Tuning a minibinder against a DUF4019 domain-containing protein

The target is a DUF4019 domain-containing protein: MLKKTLLTALLLGAAAGAFAQSPAPATPAKTQAASTLTPQQKALLEKQNVQMAQAALRIAQMVDQNQLGDIWDQSSSVAKQSTSKSDFVSGVSSDRSKLGAAGERRLQAITRTASKGGKVPAGVYVNVSYATHFAKAPRPVRELISFHLDSDKVWRVAGYTLR

The starting minibinder is: GEKIISKELNLSNYKFPNKKPEDMSKEERRKLLRELFKKVFSEEEVKKLMSFPDEVLDDILYLIYQFGGYLEIDKID

The two are predicted to dock like this:
């Protein structure tokens, strides 16, 4: 269970889907909904999806370059309330050291979730999932980058999770 | 294989008020949002959704407007 399984509260929660590139119906329900959308609605959705995928890729590349403190500095207030800068840096660094250098990334999914609060702070999230090859991992690992919609209506990174 | 609960709001045929959400009172925003939810969700689901914190409800309404009357939420907790 990805999205509903919720990312643990460790780095902030969000939910996502199966690990495979196309869990076959990765978009069937969403594609079906998109096919009934007006041209304007389709354009608005695609624009956000492109922007969020690009933002997520930038975050993942910052992790590759060990720029973890900078990620935390630009993160949502919900992330800052959930973990200290030092805990975030050490936790992600530890997780990534077990995987080695990142290689090819493949965008798997973009999902939207809402939380009433609890282990996952209240809010609306956009969750971007990559299947990423790592030098020390025998199979692609799921990288999940989650963004929280902040009160100023800016999407800010709220979590980075490896599975 | 995990369960994914996906709900779709497609309100392209709904005639939205000319007044924008930022110009509405809280009461007006909640009445509108409940009306929109009733178009798509069951009574039980609407009751659950309307119990979410105000900031989340305002964000959902904001996003519905941003997408021209469409919003899909893949999971609601």
């Amino acid at each position: 269970m990805l999205k509903k399984t919720l990312l643990t509260a460790l780095l902030l929660g969000a939910a996502a889907g199966a690990f495979a590139q196309s869990p076959a119906p990765a978009t069937p329900a969403k594609t079906q909904a998109a096919s009934t959308l007006t041209p304007q609605q389709k354009a608005l959705l695609e624009k956000q999806n492109v922007q969020m995928a690009q933002a997520a890729l930038r975050i993942a590349q910052m992790v590759d370059q060990n720029q973890l403190g900078d990620i935390w500095d630009q993160s949502s207030s919900v992330a800052k309330q959930s973990t200290s800068k030092s805990d975030f840096v050490s936790g992600v660094s530890s997780d990534r050291s077990k995987l080695g250098a990142a290689g090819e990334r493949r965008l798997q999914a973009i999902t939207r979730t809402a939380s009433k609060g609890g282990k996952v702070p209240a809010g609306v999230y956009v969750n971007v999932s990559y299947a990423t090859h790592f030098a020390k991992a025998p199979r692609p690992v799921r990288e999940l980058i989650s963004f929280h919609l902040d009160s100023d209506k800016v999407w800010r990174v709220a979590g980075y999770t490896l599975r | 294989g995990e369960k994914i609960i996906s709900k779709e709001l497609n309100l392209s045929n709904y005639k939205f008020p000319n007044k924008k959400p930022e110009d509405m009172s809280k009461e007006e925003r909640r009445k509108l949002l409940r009306e929109l939810f009733k178009k798509v969700f069951s009574e039980e689901e609407v009751k659950k959704l309307m119990s979410f914190p105000d900031e989340v409800l305002d964000d959902i309404l904001y996003l519905i407007y941003q997408f021209g009357g469409y919003l899909e939420i893949d999971k609601i907790d």

Every structure and outcome here is a computed prediction, and none has been checked by experiment.

1. The first mutant changes the binder's Glu2 to Trp, Tyr62 to Gln and Glu72 to Trp. Tyr62 rests against target Leu149 and Lys153, while the glutamates only graze target Thr5 and Arg112. The modelled interface deteriorates sharply, and no reliable binding arrangement emerges. Losing the tyrosine ring is a plausible cause, but either tryptophan could share the blame.

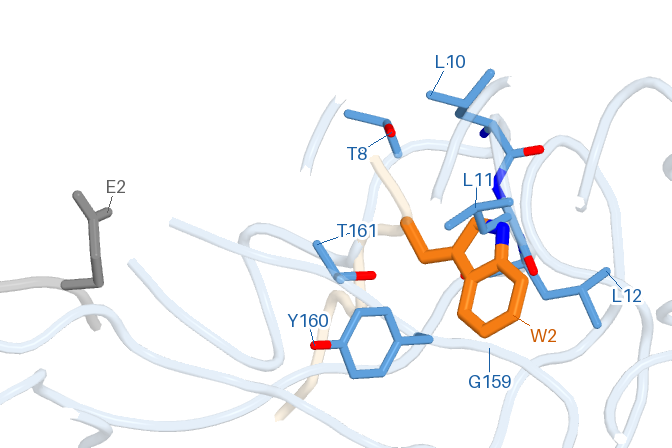
Glu2 to Trp, overlaid on the earlier pose near target Leu10, Leu11 and Tyr160, with the old side chain gray, the new one orange and target residues blue. These views use one predicted model apiece and draw its polar contacts as dashes; the description keeps to bonds found in a majority of the models.

2. Lys3 to Ile alters a residue with no lasting target contact, and Gly68 to Asn alters a loop whose backbone hydrogen-bonds to target Gln41. The pair is predicted to be harmless, but brings no gain and is not kept. The backbone bond survives a shift in pose and Asn68 adds a bond to target Gln40, suggesting room for a side chain here.

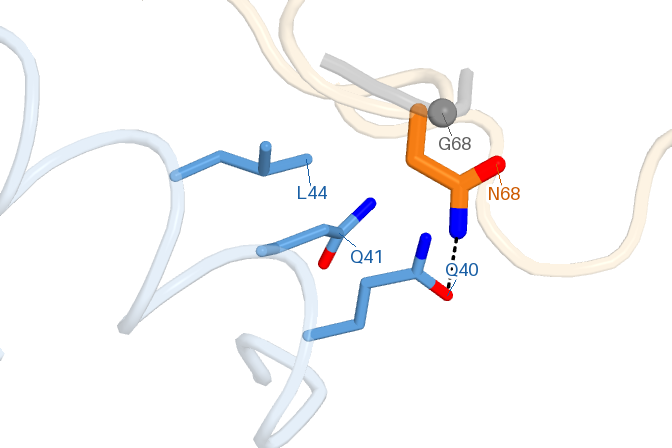
Gly68 to Asn, with target Gln40, Gln41 and Leu44.

3. Ser12 to Asp puts a negative charge on a loop that brushes target Thr38 and Gln41. This is predicted to be very damaging, and the binder no longer docks convincingly. Perhaps the carboxylate sheds water here without finding a partner to compensate.

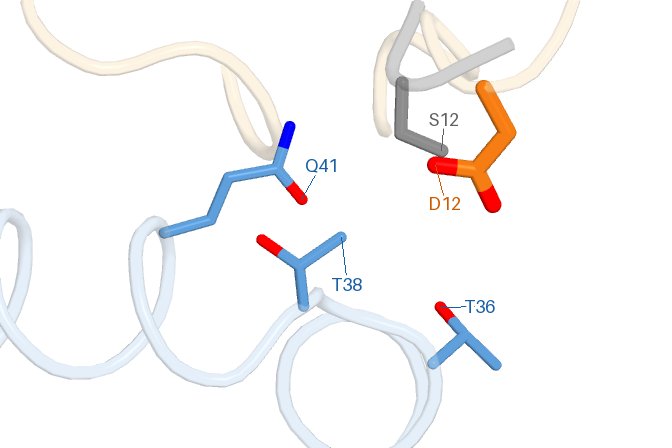
Ser12 to Asp, overlaid on the earlier pose beside target Thr36, Thr38 and Gln41.

4. Phe67 to Ser removes a ring in the binder's third helix that lies against target Leu44, Leu45 and Gln48. The mutation is predicted to be tolerated, with no advantage, so the current lead stands. Ser67 hardly reaches Leu44, but the binder shifts and its Tyr70 picks up target Leu45, which may offset the loss.

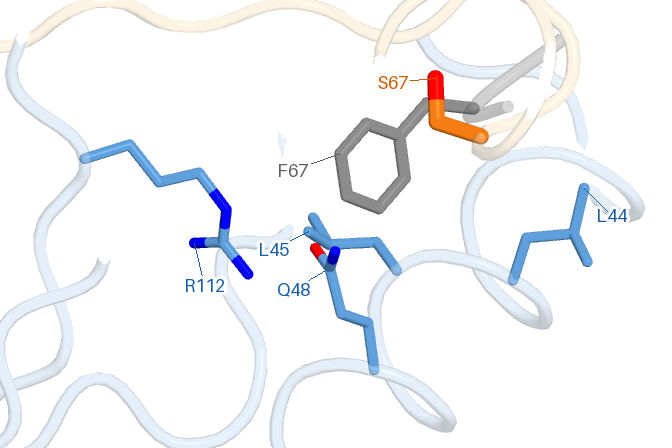
Phe67 to Ser, with target Leu44, Leu45, Gln48 and Arg112.

5. Ser6 to Asp changes a first-strand residue that has no regular partner on the target. The modelled interface improves, and this mutant becomes the current lead. Asp6 just reaches target Lys30, so charge attraction may contribute, though the contact is thin evidence.

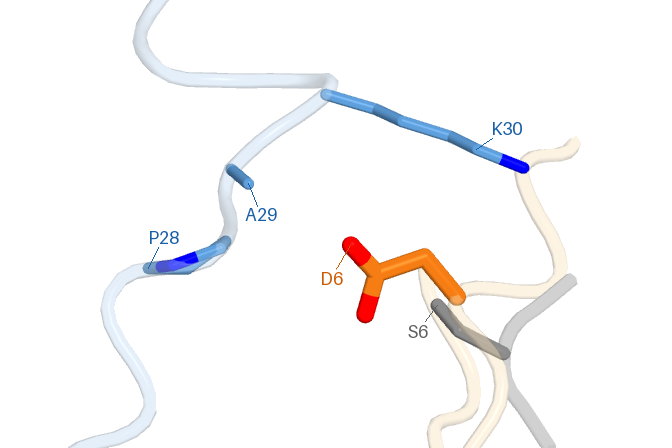
Ser6 to Asp, with target Pro28, Ala29 and Lys30.

6. Tyr70 to Gln replaces a second-strand ring that sits against target Leu37 and Gln41. The mutant is far inferior by the score and has no dependable pose. Glutamine can hydrogen-bond, but probably cannot cover the leucine as a broad ring does.

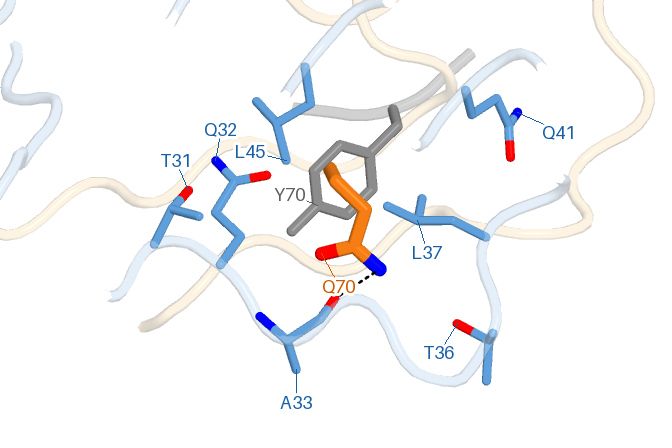
Tyr70 to Gln, with target Leu37, Gln41 and Leu45.

7. Val56 to Arg lengthens a third-helix residue nestled against target Ala122 and Gly123. It is predicted to be severely harmful, leaving the binder's placement unresolved. Such small target residues allow a close approach, likely too close for a long, charged side chain.

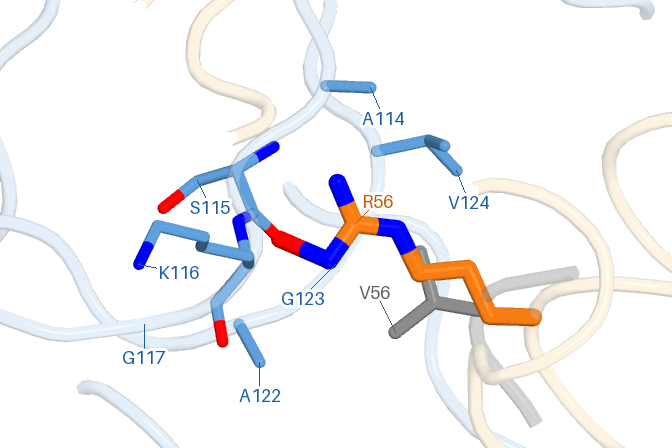
Val56 to Arg, with target Lys116, Ala122, Gly123 and Val124.

8. Gly68 to Leu, Tyr70 to Leu and Ile76 to Ala come together. On the target, the glycine bonds to Gln41, the tyrosine covers Leu37 and Gln41, and the isoleucine skims Ala114. The modelled interface deteriorates greatly. The binder docks differently, keeping the backbone bond at 68 while Leu70 and Ala76 make no consistent contact. Mutant 6 makes the lost tyrosine the main suspect.

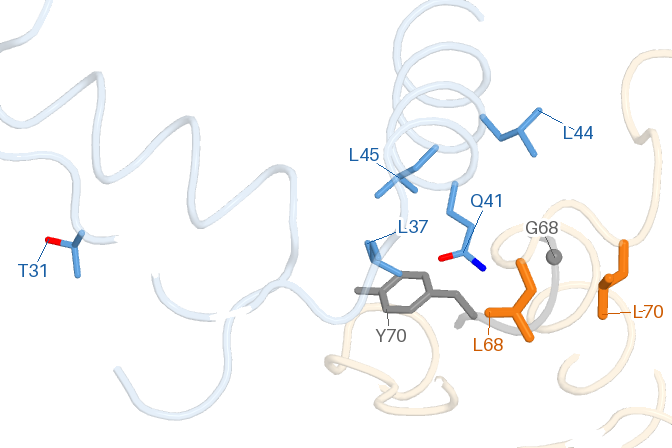
Gly68 to Leu and Tyr70 to Leu, with target Leu37, Gln41, Leu44 and Leu45.

9. Phe67 to Tyr adds a hydroxyl to the ring on target Leu44, Leu45 and Gln48. Lys75 to Arg enlarges a strand residue that leans on target Thr113 and pairs with the Ala114 backbone. The result is inferior by the score. Tyr67 gains hydrogen bonds to target Gln48 and Arg112, while Arg75 trades Thr113 for target Ala24. The new bonds may not repay the cost of displacing water, or the arginine may be responsible.

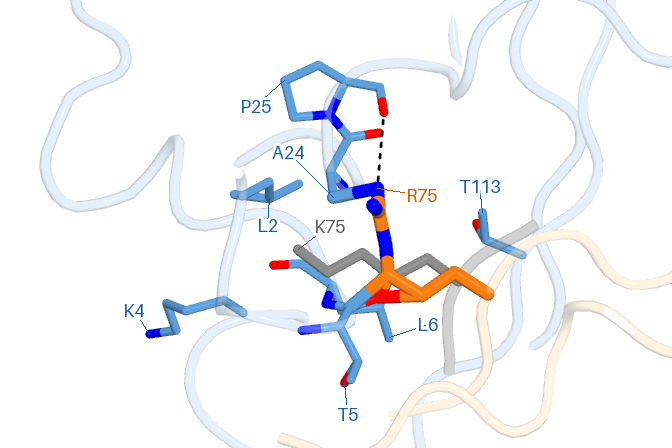
Lys75 to Arg, with target Ala24, Pro25 and Thr113.

10. This mutant combines Phe52 to Leu, Gly68 to Ser and Asp77 to Ile. The loop residue Phe52 lies on target Ser115 and Lys116, Gly68 bonds to target Gln41, and Asp77 pairs with the target backbone at Ala114 and Lys116. The set is predicted to be highly damaging. With no credible complex to inspect, the cause is unclear, although the missing ring is a candidate.

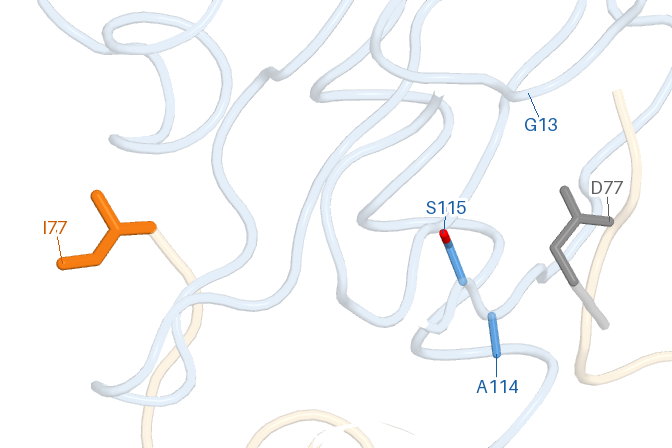
Asp77 to Ile, overlaid on the earlier pose near target Gly13, Ala114 and Ser115.

11. Leu63 to Tyr enlarges a helix residue seated on target Val124, Leu149 and Trp155, and Asp77 to Leu changes the strand end paired with target Ala114 and Lys116. The modelled interface deteriorates badly, with no clear docking position. Tyrosine may be too large and polar for that hydrophobic patch, though its effect is not isolated.

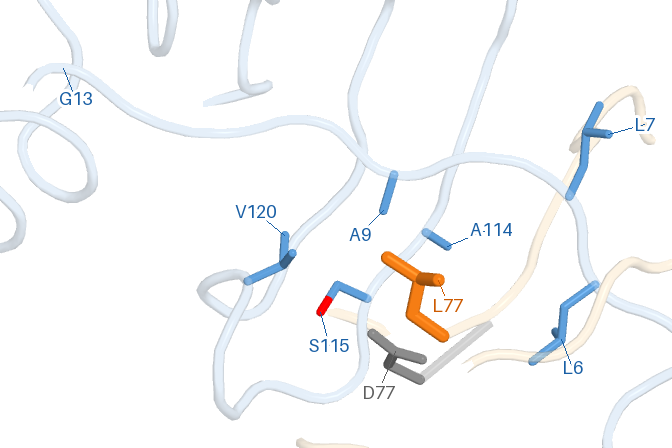
Asp77 to Leu, with target Ala114, Ser115 and Val120.

12. Gln66 to His changes a third-helix residue in glancing contact with target Leu44. By the score, the mutant is far inferior. His66 touches Leu44 just as lightly, while the binder shifts and its Asn10 loses a bond to the backbone of target Thr36. The local contacts do not explain so large an effect.

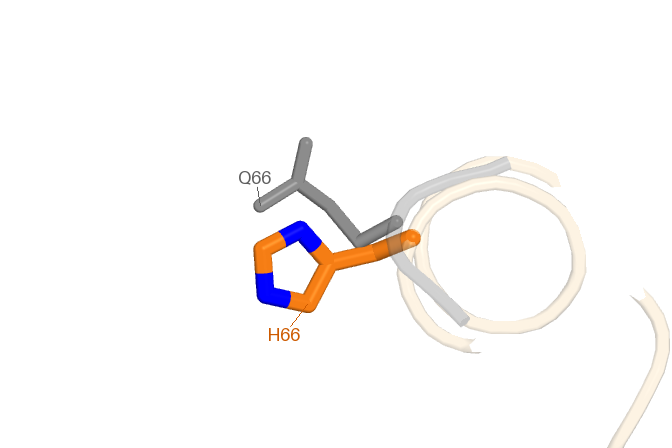
Gln66 to His, with no target residue near enough to draw.

13. Tyr70 to Phe removes only the hydroxyl from the ring on target Leu37 and Gln41. This is predicted to be very harmful. In the shifted pose, the ring merely grazes target Thr111, Arg112 and Thr113, and binder Leu63 loses target Trp155. The hydroxyl may help orient the ring, although no specific hydrogen bond accounts for it.

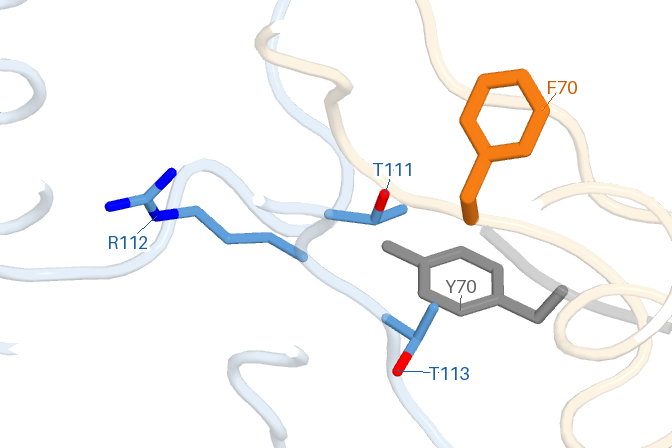
Tyr70 to Phe, with the old binder overlaid on the new pose near target Thr111, Arg112 and Thr113.

14. Asn10 to Leu, Gly68 to Gln and Tyr70 to Thr alter the bonds to target Thr36 and Gln41 and the packing against Leu37. The modelled interface deteriorates. Gln68 gains contacts with target Gln40 and Leu44, but Leu10 loses the hydrogen bond and Thr70 holds only target Gln41. The losses seem to outweigh the gains.

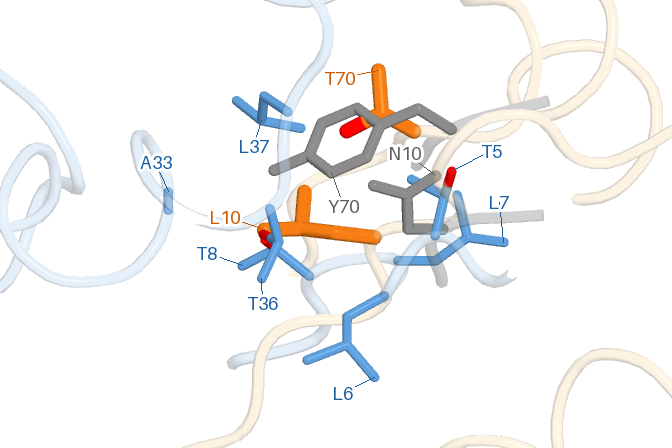
Asn10 to Leu and Tyr70 to Thr, with target Ala33, Thr36 and Leu37.

15. Asp74 to Thr and Lys75 to Phe remove neighbouring charges from the second strand, where the old residues touch target Thr111 and Thr113 and pair with the backbone of Arg112 and Ala114. The pair is predicted to be strongly advantageous and joins the current lead. Thr74 now makes backbone bonds to both Arg112 and Ala114, and binder Phe75 and Ile60 close around Ala114, although binder Leu63 leaves target Val124 and Leu149. Both new residues favor strands, which may support this pairing, but neither earns the credit alone.

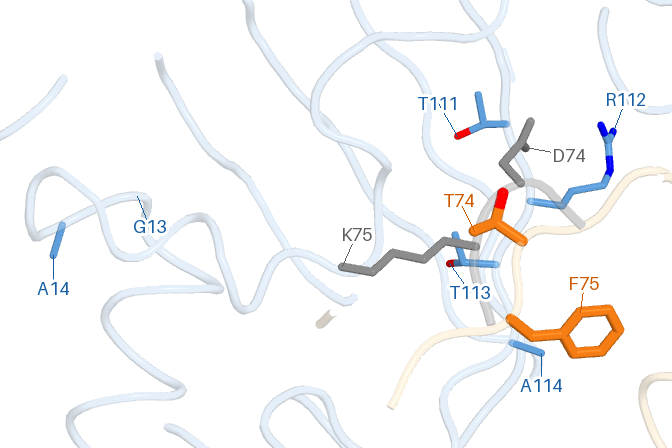
Asp74 to Thr and Lys75 to Phe, with target Thr111, Arg112, Thr113 and Ala114.

16. Next come Leu11 to Phe, Ser12 to Lys and Asp77 to Val. Leu11 has no stable target contact, Ser12 brushes target Thr38 and Gln41, and the Asp77 backbone now bonds to target Ser115 and Gly118. The mutant is superior by the score and becomes the current lead. Lys12 bonds to the backbone of target Thr36 and lies along Thr38, whereas Phe11 stays unengaged and Val77 only skims target Lys116. The lysine offers a plausible explanation, but is not tested alone.

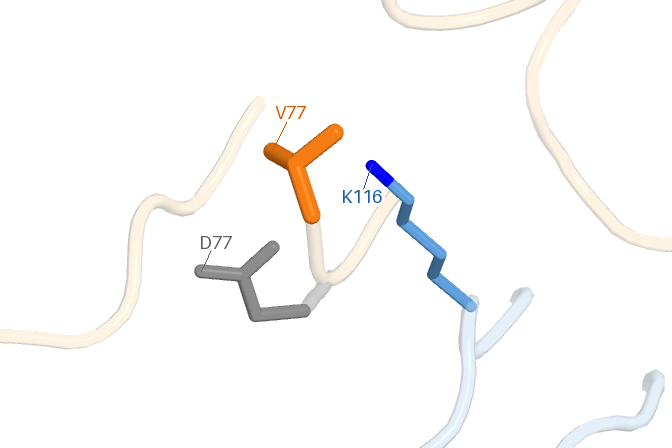
Asp77 to Val, with target Lys116.

17. Asn10 to Leu removes a side chain now bonded to target Ser35 and Gln41. Phe52 to Trp and Phe75 to Trp enlarge rings on target Ala114, the former also covering Ser115 and Lys116. The combination is predicted to be harmful. The tryptophans keep the same partners, while Leu10 makes only faint contacts. Lost hydrogen bonds, extra bulk or both may be at fault.

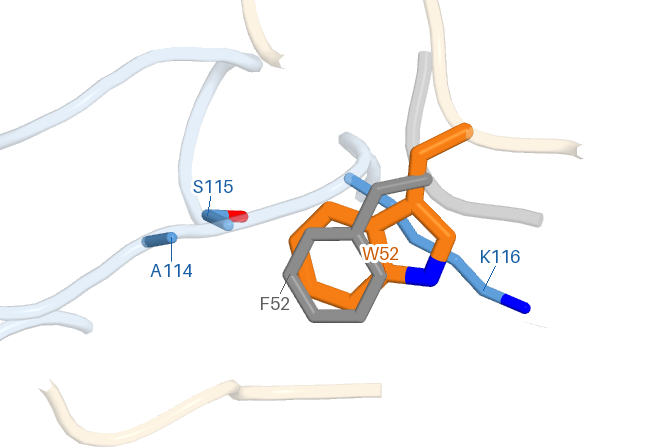
Phe52 to Trp, with target Ala114, Ser115 and Lys116.

The best design is mutant 16, which carries Ser6 to Asp, Leu11 to Phe, Ser12 to Lys, Asp74 to Thr, Lys75 to Phe and Asp77 to Val. It is far superior to the start by the score, and its interface is predicted with confidence.

Its sequence is: GEKIIDKELNFKNYKFPNKKPEDMSKEERRKLLRELFKKVFSEEEVKKLMSFPDEVLDDILYLIYQFGGYLEITFIV

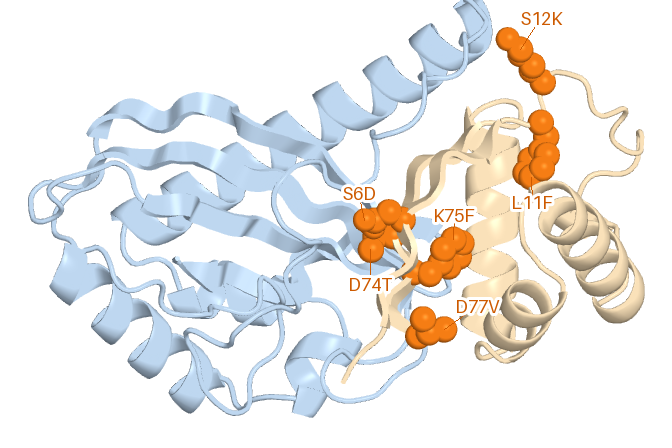
The final complex, with the target pale blue, the binder pale orange and side chains that differ from the start as orange spheres.

Against this target, the predictions favor a binder strand that pairs with the target backbone from Arg112 to Lys116. Binder residues 73 to 76 provide it, and the largest gain comes from uncharged Thr74 and Phe75 together. They also favor tyrosine at binder position 70, against target Leu37, Gln41 and Leu45, where even phenylalanine is no substitute.

Along the binder's third helix, the favored design has compact Val56 against target Ala122 and Gly123, Asp59 in a salt bridge with target Lys153, Tyr62 on target Leu149 and Leu63 on target Trp155. Just before that helix, Phe52 covers target Ala114 to Lys116. Binder Asn10 and Lys12 offer hydrogen bonds to the target between Ser35 and Gln41, and aspartate is preferred at binder position 6. Positions 67 and 68 have some freedom, accepting serine and asparagine respectively.

The predictions argue against replacing Tyr70, and against arginine at 56, aspartate at 12 or histidine at 66. Replacing Asn10, Phe52, Tyr62 or Leu63 also looks risky, though that evidence comes only from combined mutations.